# Design review: a minibinder for an Acinetobacter barstar family protein

The target is a barstar family protein from Acinetobacter, or possibly one domain of it. Its binding site combines a helix rich in aspartates with a neighboring stretch of helix and loop that presents aromatic and basic side chains.

Target sequence: MNESNKLPEQILTIDGARINDIAGFYAEINRVFMSQEDWQLGISLDALDDMLYGGYGAAQGNAPVRLRWLNAEHSRSRLDIAATHAHYLEKLSRPDTFSYQHWLGKFHALEVGQGPTYFEQICQVIAGHPRFTLELA

The starting design is a helical minibinder of 93 residues that meets the site mainly through its second and third helices.

Starting sequence: SLSPKILSRLSILSQIYSTIISLLSELESESSKSGSNKKFIEFKQEKLGRIKERVQKLQEKAEKGDIDEKEFRDLKDEAFDAADYVQEHLKRQ

The predicted pose of the binder on its target:
Amino acid sequence: MNESNKLPEQILTIDGARINDIAGFYAEINRVFMSQEDWQLGISLDALDDMLYGGYGAAQGNAPVRLRWLNAEHSRSRLDIAATHAHYLEKLSRPDTFSYQHWLGKFHALEVGQGPTYFEQICQVIAGHPRFTLELA
Amino acid sequence: SLSPKILSRLSILSQIYSTIISLLSELESESSKSGSNKKFIEFKQEKLGRIKERVQKLQEKAEKGDIDEKEFRDLKDEAFDAADYVQEHLKRQ
């Protein structure tokens, strides 16, 4: 009986119809998760990963979270190969020789059909957090 | 003696380590400024610190000629993603 009062599942919903590009994904994440914070996540999978640990935002704490992604197929289509390709091209356009080979490797893997799309990378990050159950609708 | 592949891996790890040290210094400087985002800075300092320690441990393995390619690739990807986010943040300050 000592653990009989599990925290109730929290439901957080993002609307994939509002997600038309990578920046739009983070706008929706910030709208849903960060509305009570006085700062916003930047456009980064690392930022998403950090937030999912529950240190801040609407998913703060240890409660299990069902993340309901409405209209996920629209998001998938907008965050598919073309968006991922453009993302890597933007990284490669920067005068930063430190990370160039890294981004070139990711770009090349995508070109030969071996790299994940940005949508798939988001799903992979969320899957790394057992506390979250991702529901694509 | 170390193979050309391991020497290449050590060079990359050294570059990652140097970049992390530089970014941690810049975050510390930013933390002293009025209006800075303390939560962001604290989370990134902690994450970069953990990555730094993992890089050091992998350097030690590589110097002994013993480096796992999956471990290297995973750490490299994590380090570059984290460093990129911090660098973008700093450019906007």

All structures and binding effects described here come from computation, not measurement. Each candidate is made from the best design so far, called the parent, and is compared with it.

## Position 85 and the acidic helix

The model output for Tyr85Ile is impaired binding to the target. In the parent, Tyr85 on binder helix 3 hydrogen bonds to the backbone of target Gly42 and lies against Gly42, Ser44, Asp46 and Ala47. The candidate has no reliable bound structure, but isoleucine's shorter reach and lack of a hydroxyl are plausible causes.

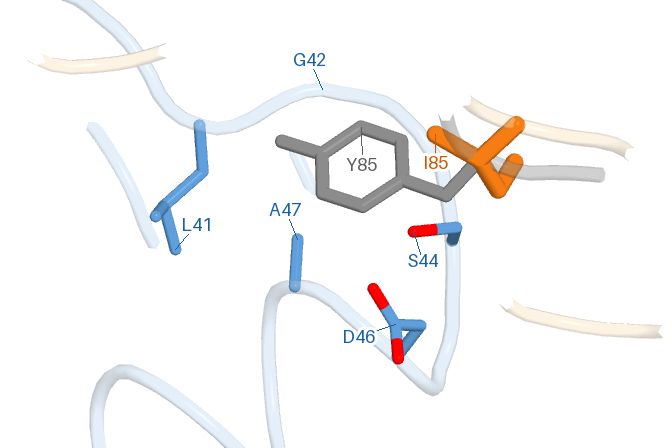
Tyr85Ile, with the old side chain in gray, the new one in orange and target Leu41, Gly42, Ser44, Asp46 and Ala47 in blue. Throughout, dashed lines are the polar contacts of just the one model drawn; only those that persist from model to model count as bonds in the text.

Tyr85Leu is predicted to be strongly unfavorable against this target. Again the complex cannot be modelled with confidence. Leucine branches differently from isoleucine but is equally unable to replace the hydrogen bond, which suggests that an aliphatic group suits this polar patch poorly. Tyr85 stays.

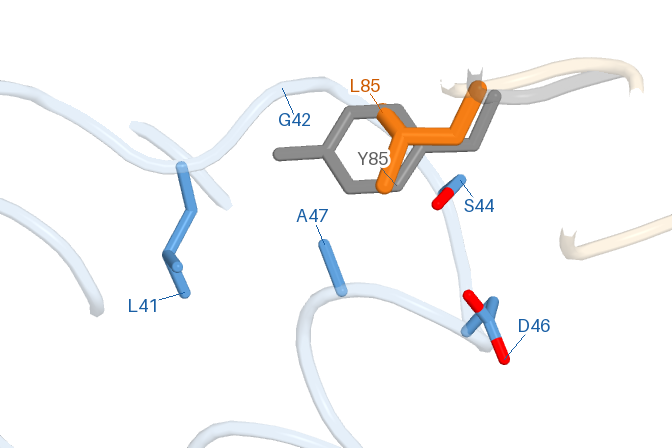
Tyr85Leu beside target Gly42, Ser44, Asp46 and Ala47.

## Around target Phe98 and His102

When Lys76Arg goes into the binder, predicted affinity holds about level. Lys76 on helix 3 hydrogen bonds to target His102, whereas arginine only grazes it. That bond appears to contribute little, at least while the positive charge remains. The substitution is not adopted.

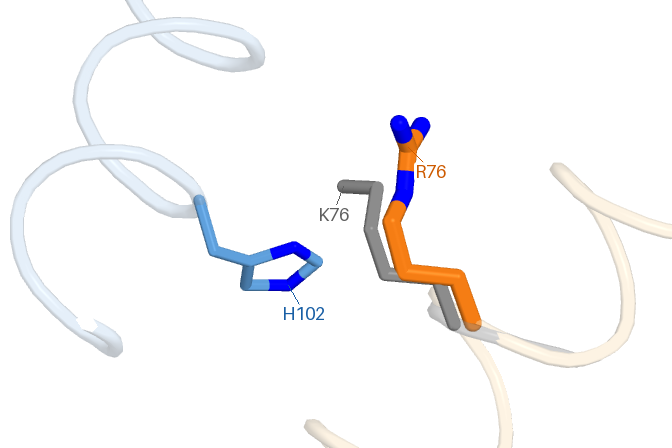
Lys76Arg beside target His102.

The Ile16Val candidate's computed affinity stays roughly level with the parent's. Ile16 on binder helix 1 hardly reaches target Phe98, while the smaller valine settles against the ring, and binder Phe43 gains contact with target Asp50. These adjustments bring no clear benefit, so Ile16 is retained.

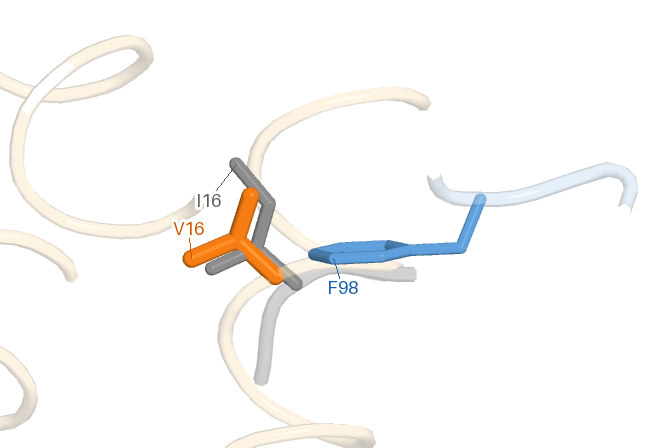
Ile16Val beside target Phe98.

In simulations of the complex, Thr19Ser/Phe80Val is predicted to bind less favorably than the parent. Thr19 on helix 1 rests on target Phe98, and Phe80 on helix 3 covers target Phe98, Ser99 and His102. Both substitutions remove bulk from this patch, and no dependable pose results. Lost packing is a likely cause, though this candidate cannot divide the cost between them. Neither is kept.

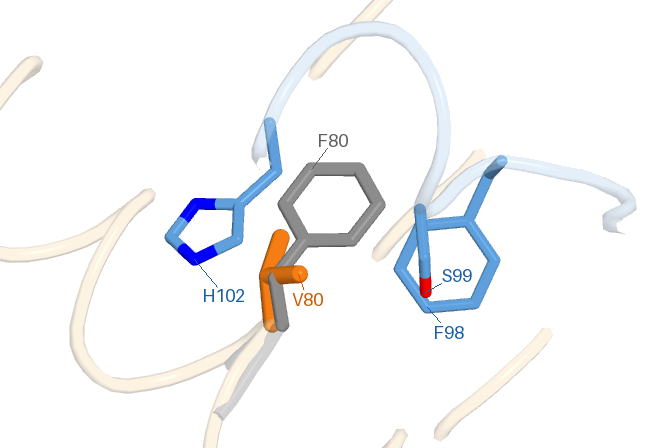
Phe80Val with target Phe98, Ser99 and His102.

## Helix 2 near target Tyr56

With Phe43Met, the binder is expected to bind more tightly. Phe43 on helix 2 lies against target Gly55 and Tyr56. Methionine keeps the Tyr56 contact and reaches target Trp39 in place of Gly55. A flexible hydrophobic chain may fit among these aromatics more easily than a rigid ring. This candidate becomes the parent.

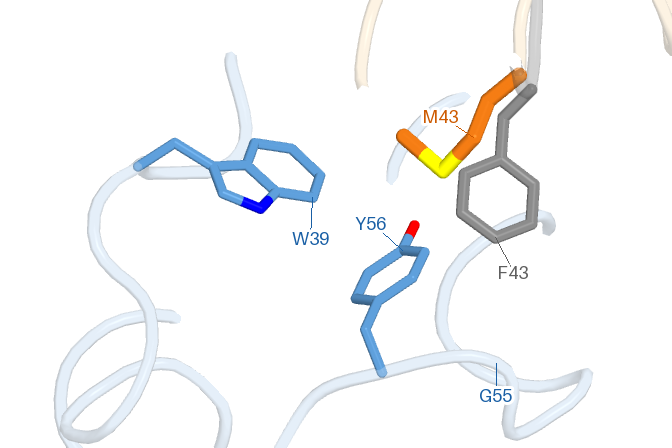
Phe43Met with target Trp39, Gly55 and Tyr56.

## Polar contacts at positions 84 and 85

For Asp84Gln, the model predicts severely impaired binding. Asp84 on binder helix 3 forms a salt bridge with target Lys91. Glutamine remains polar but is longer and uncharged, and the candidate finds no convincing placement on the target. Polarity alone seems insufficient here, and Asp84 stays.

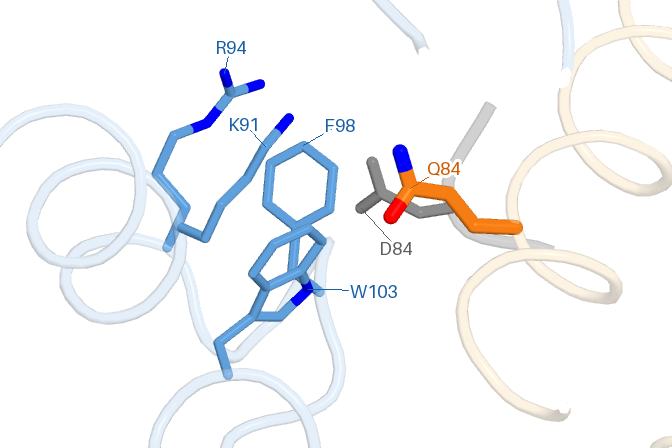
Asp84Gln with target Lys91, Arg94, Phe98 and Trp103.

Against this target, Tyr85Arg/His89Tyr is computed to be favorable. Arg85 gives up tyrosine's contacts with target Gly42 and Ser44, still lies along Asp46 and Ala47, and forms salt bridges with Asp46 and Asp50. Position 89, farther along helix 3, has no consistent target contact before or after. Binder Lys76 and Asp77 also gain packing against target His102 and Lys106, respectively.

A long cationic side chain facing an acidic helix is the most apparent explanation, but neither substitution is tested alone. Both are carried forward in the new parent.

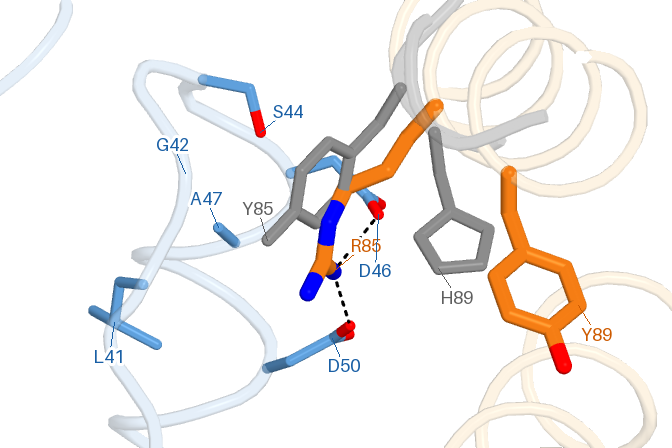
Tyr85Arg/His89Tyr with target Gly42, Ser44, Asp46, Ala47 and Asp50.

## The middle of helix 3

When Phe80Val goes into the binder alone, predicted affinity falls sharply. The parent's ring spans target Phe98, Ser99 and His102, a surface that a short, branched valine probably cannot cover, and no trustworthy complex emerges. Because binder Thr19 is intact this time, Phe80Val is enough to cause a loss in this parent. It is dropped.

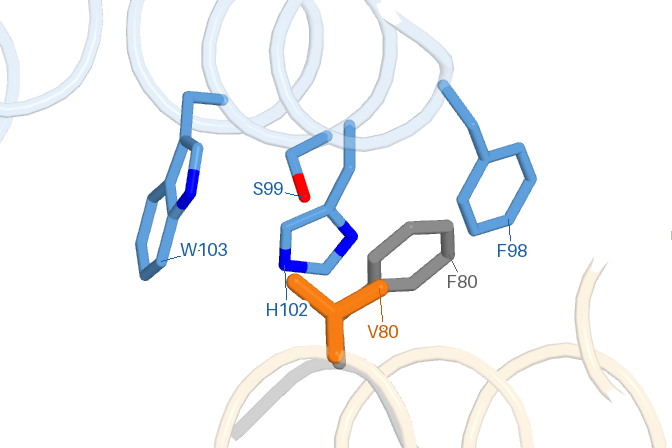
Phe80Val with target Phe98, Ser99, His102 and Trp103.

The Phe80Met candidate's modelled affinity sinks far below the parent's. Methionine touches the same target residues as phenylalanine, namely Phe98, Ser99 and His102, so the contacts do not explain the loss. A flat aromatic face may matter more here than hydrophobicity alone. The exchange that helps at binder position 43 does not transfer, and Phe80 stays.

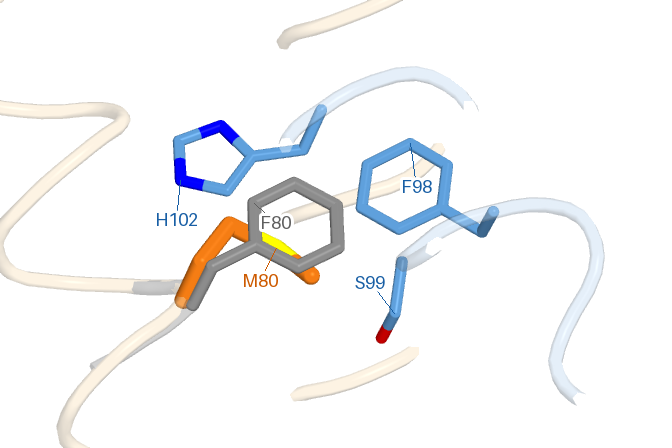
Phe80Met with target Phe98, Ser99 and His102.

In the simulated complex, Phe80Arg/Ala82Gly is computed to bind far less favorably than the parent. Arginine puts a charge where the ring meets target Phe98, Ser99 and His102. Binder Ala82 only brushes target Asp46, but glycine tends to destabilize helices. With the bound geometry uncertain, either substitution or both could be responsible, and neither is kept.

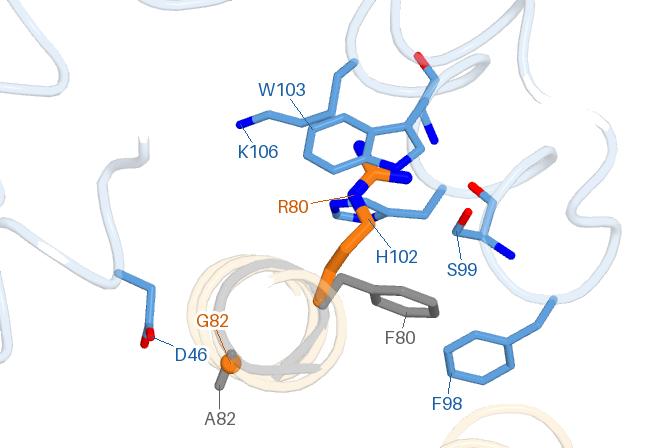
Phe80Arg/Ala82Gly laid onto the parent's pose, with target Asp46, Phe98, Ser99, His102, Trp103 and Lys106.

With Asp77Glu/Asp84Leu, the binder is expected to bind much less tightly. In this parent, Asp77 pairs with target Lys106, and Asp84 with target Lys91 and Arg94. Glutamate preserves the charge at 77 on a longer chain, while leucine removes it at 84. The latter looks more disruptive given Asp84Gln, although there is no reliable pose and the effects are not separated. The parent stands.

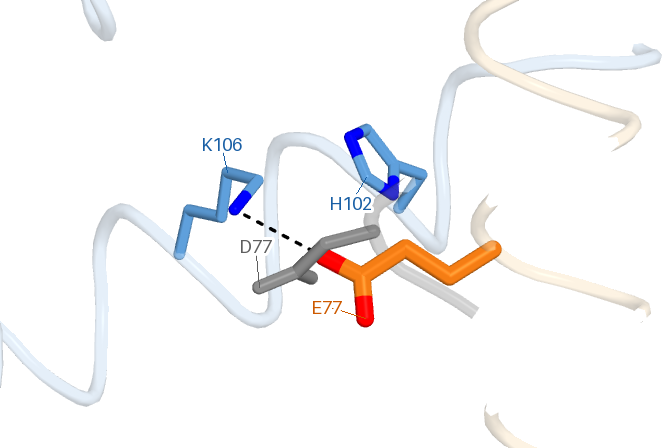
Asp77Glu with target His102 and Lys106.

The model output for Asp81Phe is greatly impaired binding. Binder Asp81 makes only glancing contact with target Leu45, Asp46 and Trp103. A phenyl ring could in principle suit the hydrophobic neighbors, yet the candidate has no well-defined bound position. The contacts leave the cause open, and there may simply be too little room. Asp81 is retained.

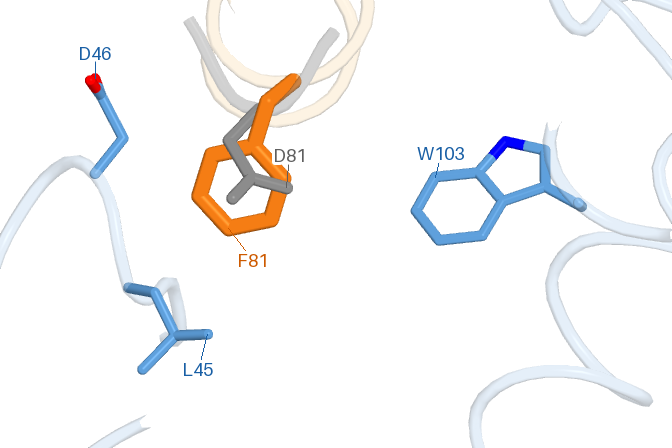
Asp81Phe with target Leu45, Asp46 and Trp103.

## Facing target Asp46, Asp49 and Asp50

Arg85Ala is predicted to be strongly unfavorable against the target. Alanine still touches target Asp46 but loses Ala47 and the salt bridges to Asp46 and Asp50. Binder Lys76 and Asp77 also lose their packing against target His102 and Lys106.

Binder Asp84 gains contact with target Trp103, and binder Glu78 no longer sits close to the like charge of target Asp49, but these changes do not compensate. This single substitution shows that the arginine side chain matters in the model, probably through its charge and reach. Arg85 stays.

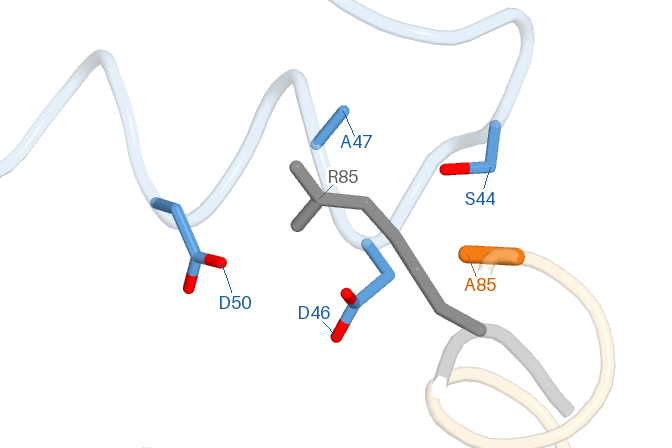
Arg85Ala with target Ser44, Asp46, Ala47 and Asp50.

When Glu78Lys goes into the binder, predicted affinity rises substantially. Glu78 on helix 3 holds a negative charge near target Asp49, and lysine turns that likely repulsion into a salt bridge.

The rest of helix 3 adjusts too. Binder Asp84 now lies against target Phe98 and hydrogen bonds to the backbone and side chain of Ser99. Meanwhile, binder Lys76, Asp77 and Phe80 lose packing against target His102, Lys106 and Phe98, respectively. The gain may reflect both the charge reversal and this altered seating. This candidate becomes the parent.

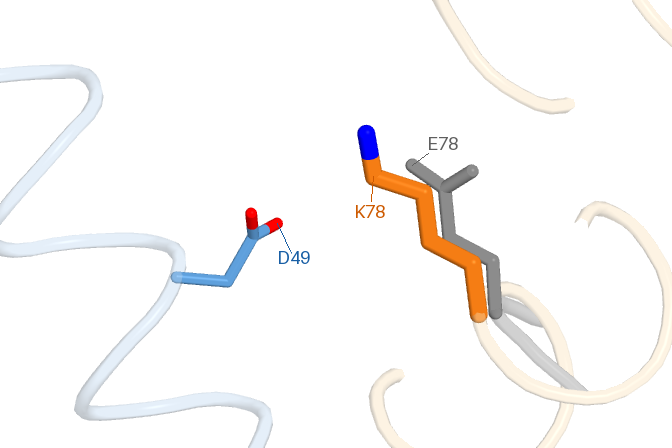
Glu78Lys beside target Asp49.

## Position 84 and the rim of the interface

The computed affinity of Glu46Trp/Asp84Tyr drops far below the parent's. Binder Glu46 on helix 2 has no lasting target contact. Asp84, by contrast, pairs with target Lys91, touches Phe98 and hydrogen bonds to Ser99 and Trp103. A bulky, neutral tyrosine is unlikely to reproduce that network, although the complex is too uncertain to interpret and the new tryptophan may also contribute. Both substitutions are dropped.

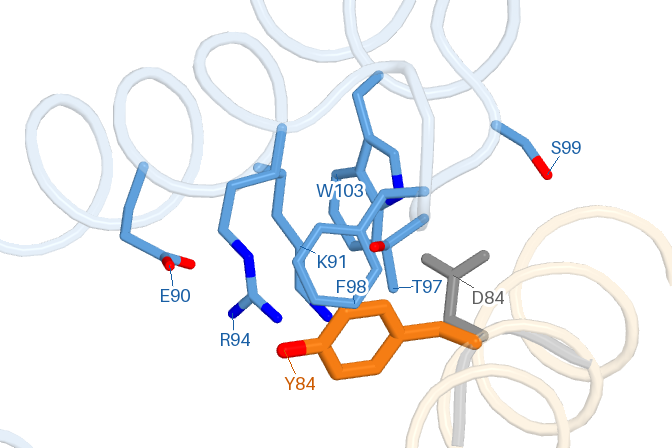
Asp84Tyr laid onto the parent's pose, with target Lys91, Arg94, Phe98, Ser99 and Trp103.

In simulations, Asp84Leu alone is predicted to bind far less favorably than the parent. Leucine fits against target Phe98, Ser99 and Trp103, but the salt bridge and hydrogen bonds disappear. Binder Thr19 and Phe80 regain contact with target Phe98. On the other side of the balance, binder Arg50 leaves target Tyr53, Phe80 leaves target Ser99, and Glu88 loses its salt bridge to target Arg94. Hydrophobic contact appears to be a poor replacement for the carboxylate's polar bonds, even among aromatic neighbors. Asp84 stays.

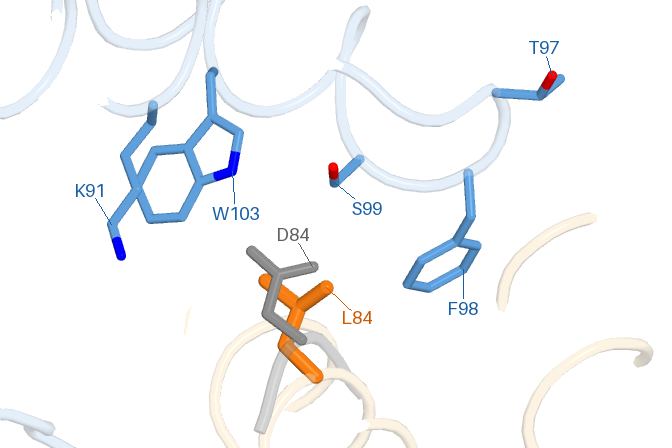
Asp84Leu with target Lys91, Thr97, Phe98, Ser99 and Trp103.

With Arg50Asp/Lys91Arg, the binder is expected to bind about as tightly as the parent. On helix 2, Arg50 rests against target Tyr53, whereas aspartate makes no stable contact. On helix 3, the binder's own Lys91 touches target Thr97. Arginine there hydrogen bonds to Thr97 but also approaches the like charge of target Arg94. Binder Lys78 gains a hydrogen bond to target Tyr53. These effects may cancel, or each may be small, and the parent is unchanged.

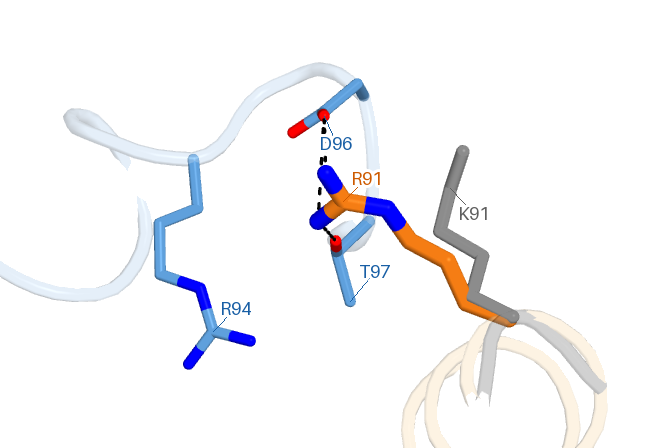
Binder Lys91Arg with target Arg94, Asp96 and Thr97.

For Asp84Leu/Lys91Gln, the model predicts severely impaired binding. Leucine again touches target Phe98, Ser99 and Trp103 without aspartate's polar bonds, and glutamine at binder position 91 loses contact with target Thr97. Binder Glu88 parts from target Arg94 and Thr97, and binder Arg50 from target Tyr53.

A new hydrogen bond from binder Lys78 to target Tyr53 and renewed contact between binder Phe80 and target Phe98 do not offset this. Asp84Leu already causes a large loss alone, and Lys91Gln does not rescue it. Neither is kept.

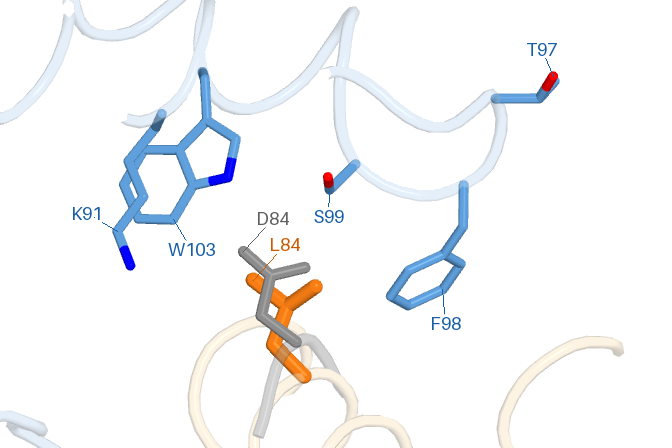
Asp84Leu in the Asp84Leu/Lys91Gln candidate, with target Lys91, Thr97, Phe98, Ser99 and Trp103.

## The whole interface

The best design overall is Phe43Met/Glu78Lys/Tyr85Arg/His89Tyr. It is predicted to bind far better than the starting design, and its interface is modelled with confidence.

Final sequence: SLSPKILSRLSILSQIYSTIISLLSELESESSKSGSNKKFIEMKQEKLGRIKERVQKLQEKAEKGDIDEKEFRDLKDKAFDAADRVQEYLKRQ

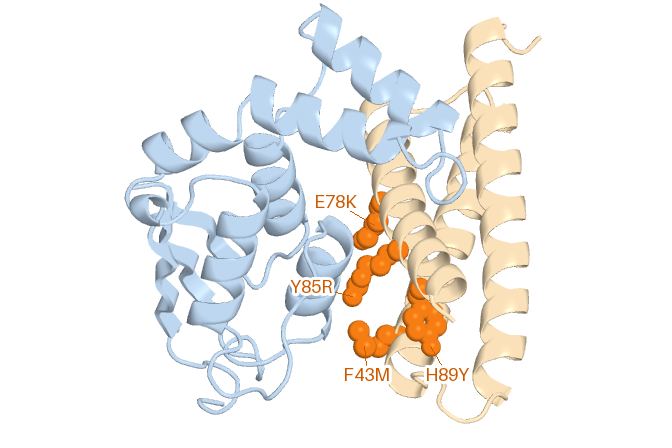
The final complex, with the target in pale blue, the binder in pale orange and side chains that differ from the start as orange spheres.

The predictions favor long, positively charged side chains opposite the target's acidic helix. Binder Lys78 pairs with target Asp49, and Arg85 with target Asp46 and Asp50. Binder Lys44 and Lys47 join the same acidic patch, although no candidate tests them.

Across the site, the preferred charge reverses. Binder position 84 favors aspartate, whose compact carboxylate engages target Lys91, Ser99 and Trp103, and every candidate that replaces it fares far worse. Binder Asp77 and Glu88 flank it with salt bridges to target Lys106 and Arg94, though their individual importance is not isolated.

For packing, the predictions favor phenylalanine at binder position 80, against target Ser99 and His102. They also favor methionine over phenylalanine at 43, where it finally rests against target Asp50 and Tyr56. The substitutions tried at binder positions 16 and 76 are tolerated without clear benefit, as is Arg50Asp/Lys91Arg.

On the binder, the predictions argue against glutamate at 78, aliphatic residues at 85, neutral replacements at 84, loss of the ring at 80 and a bulky ring at 81.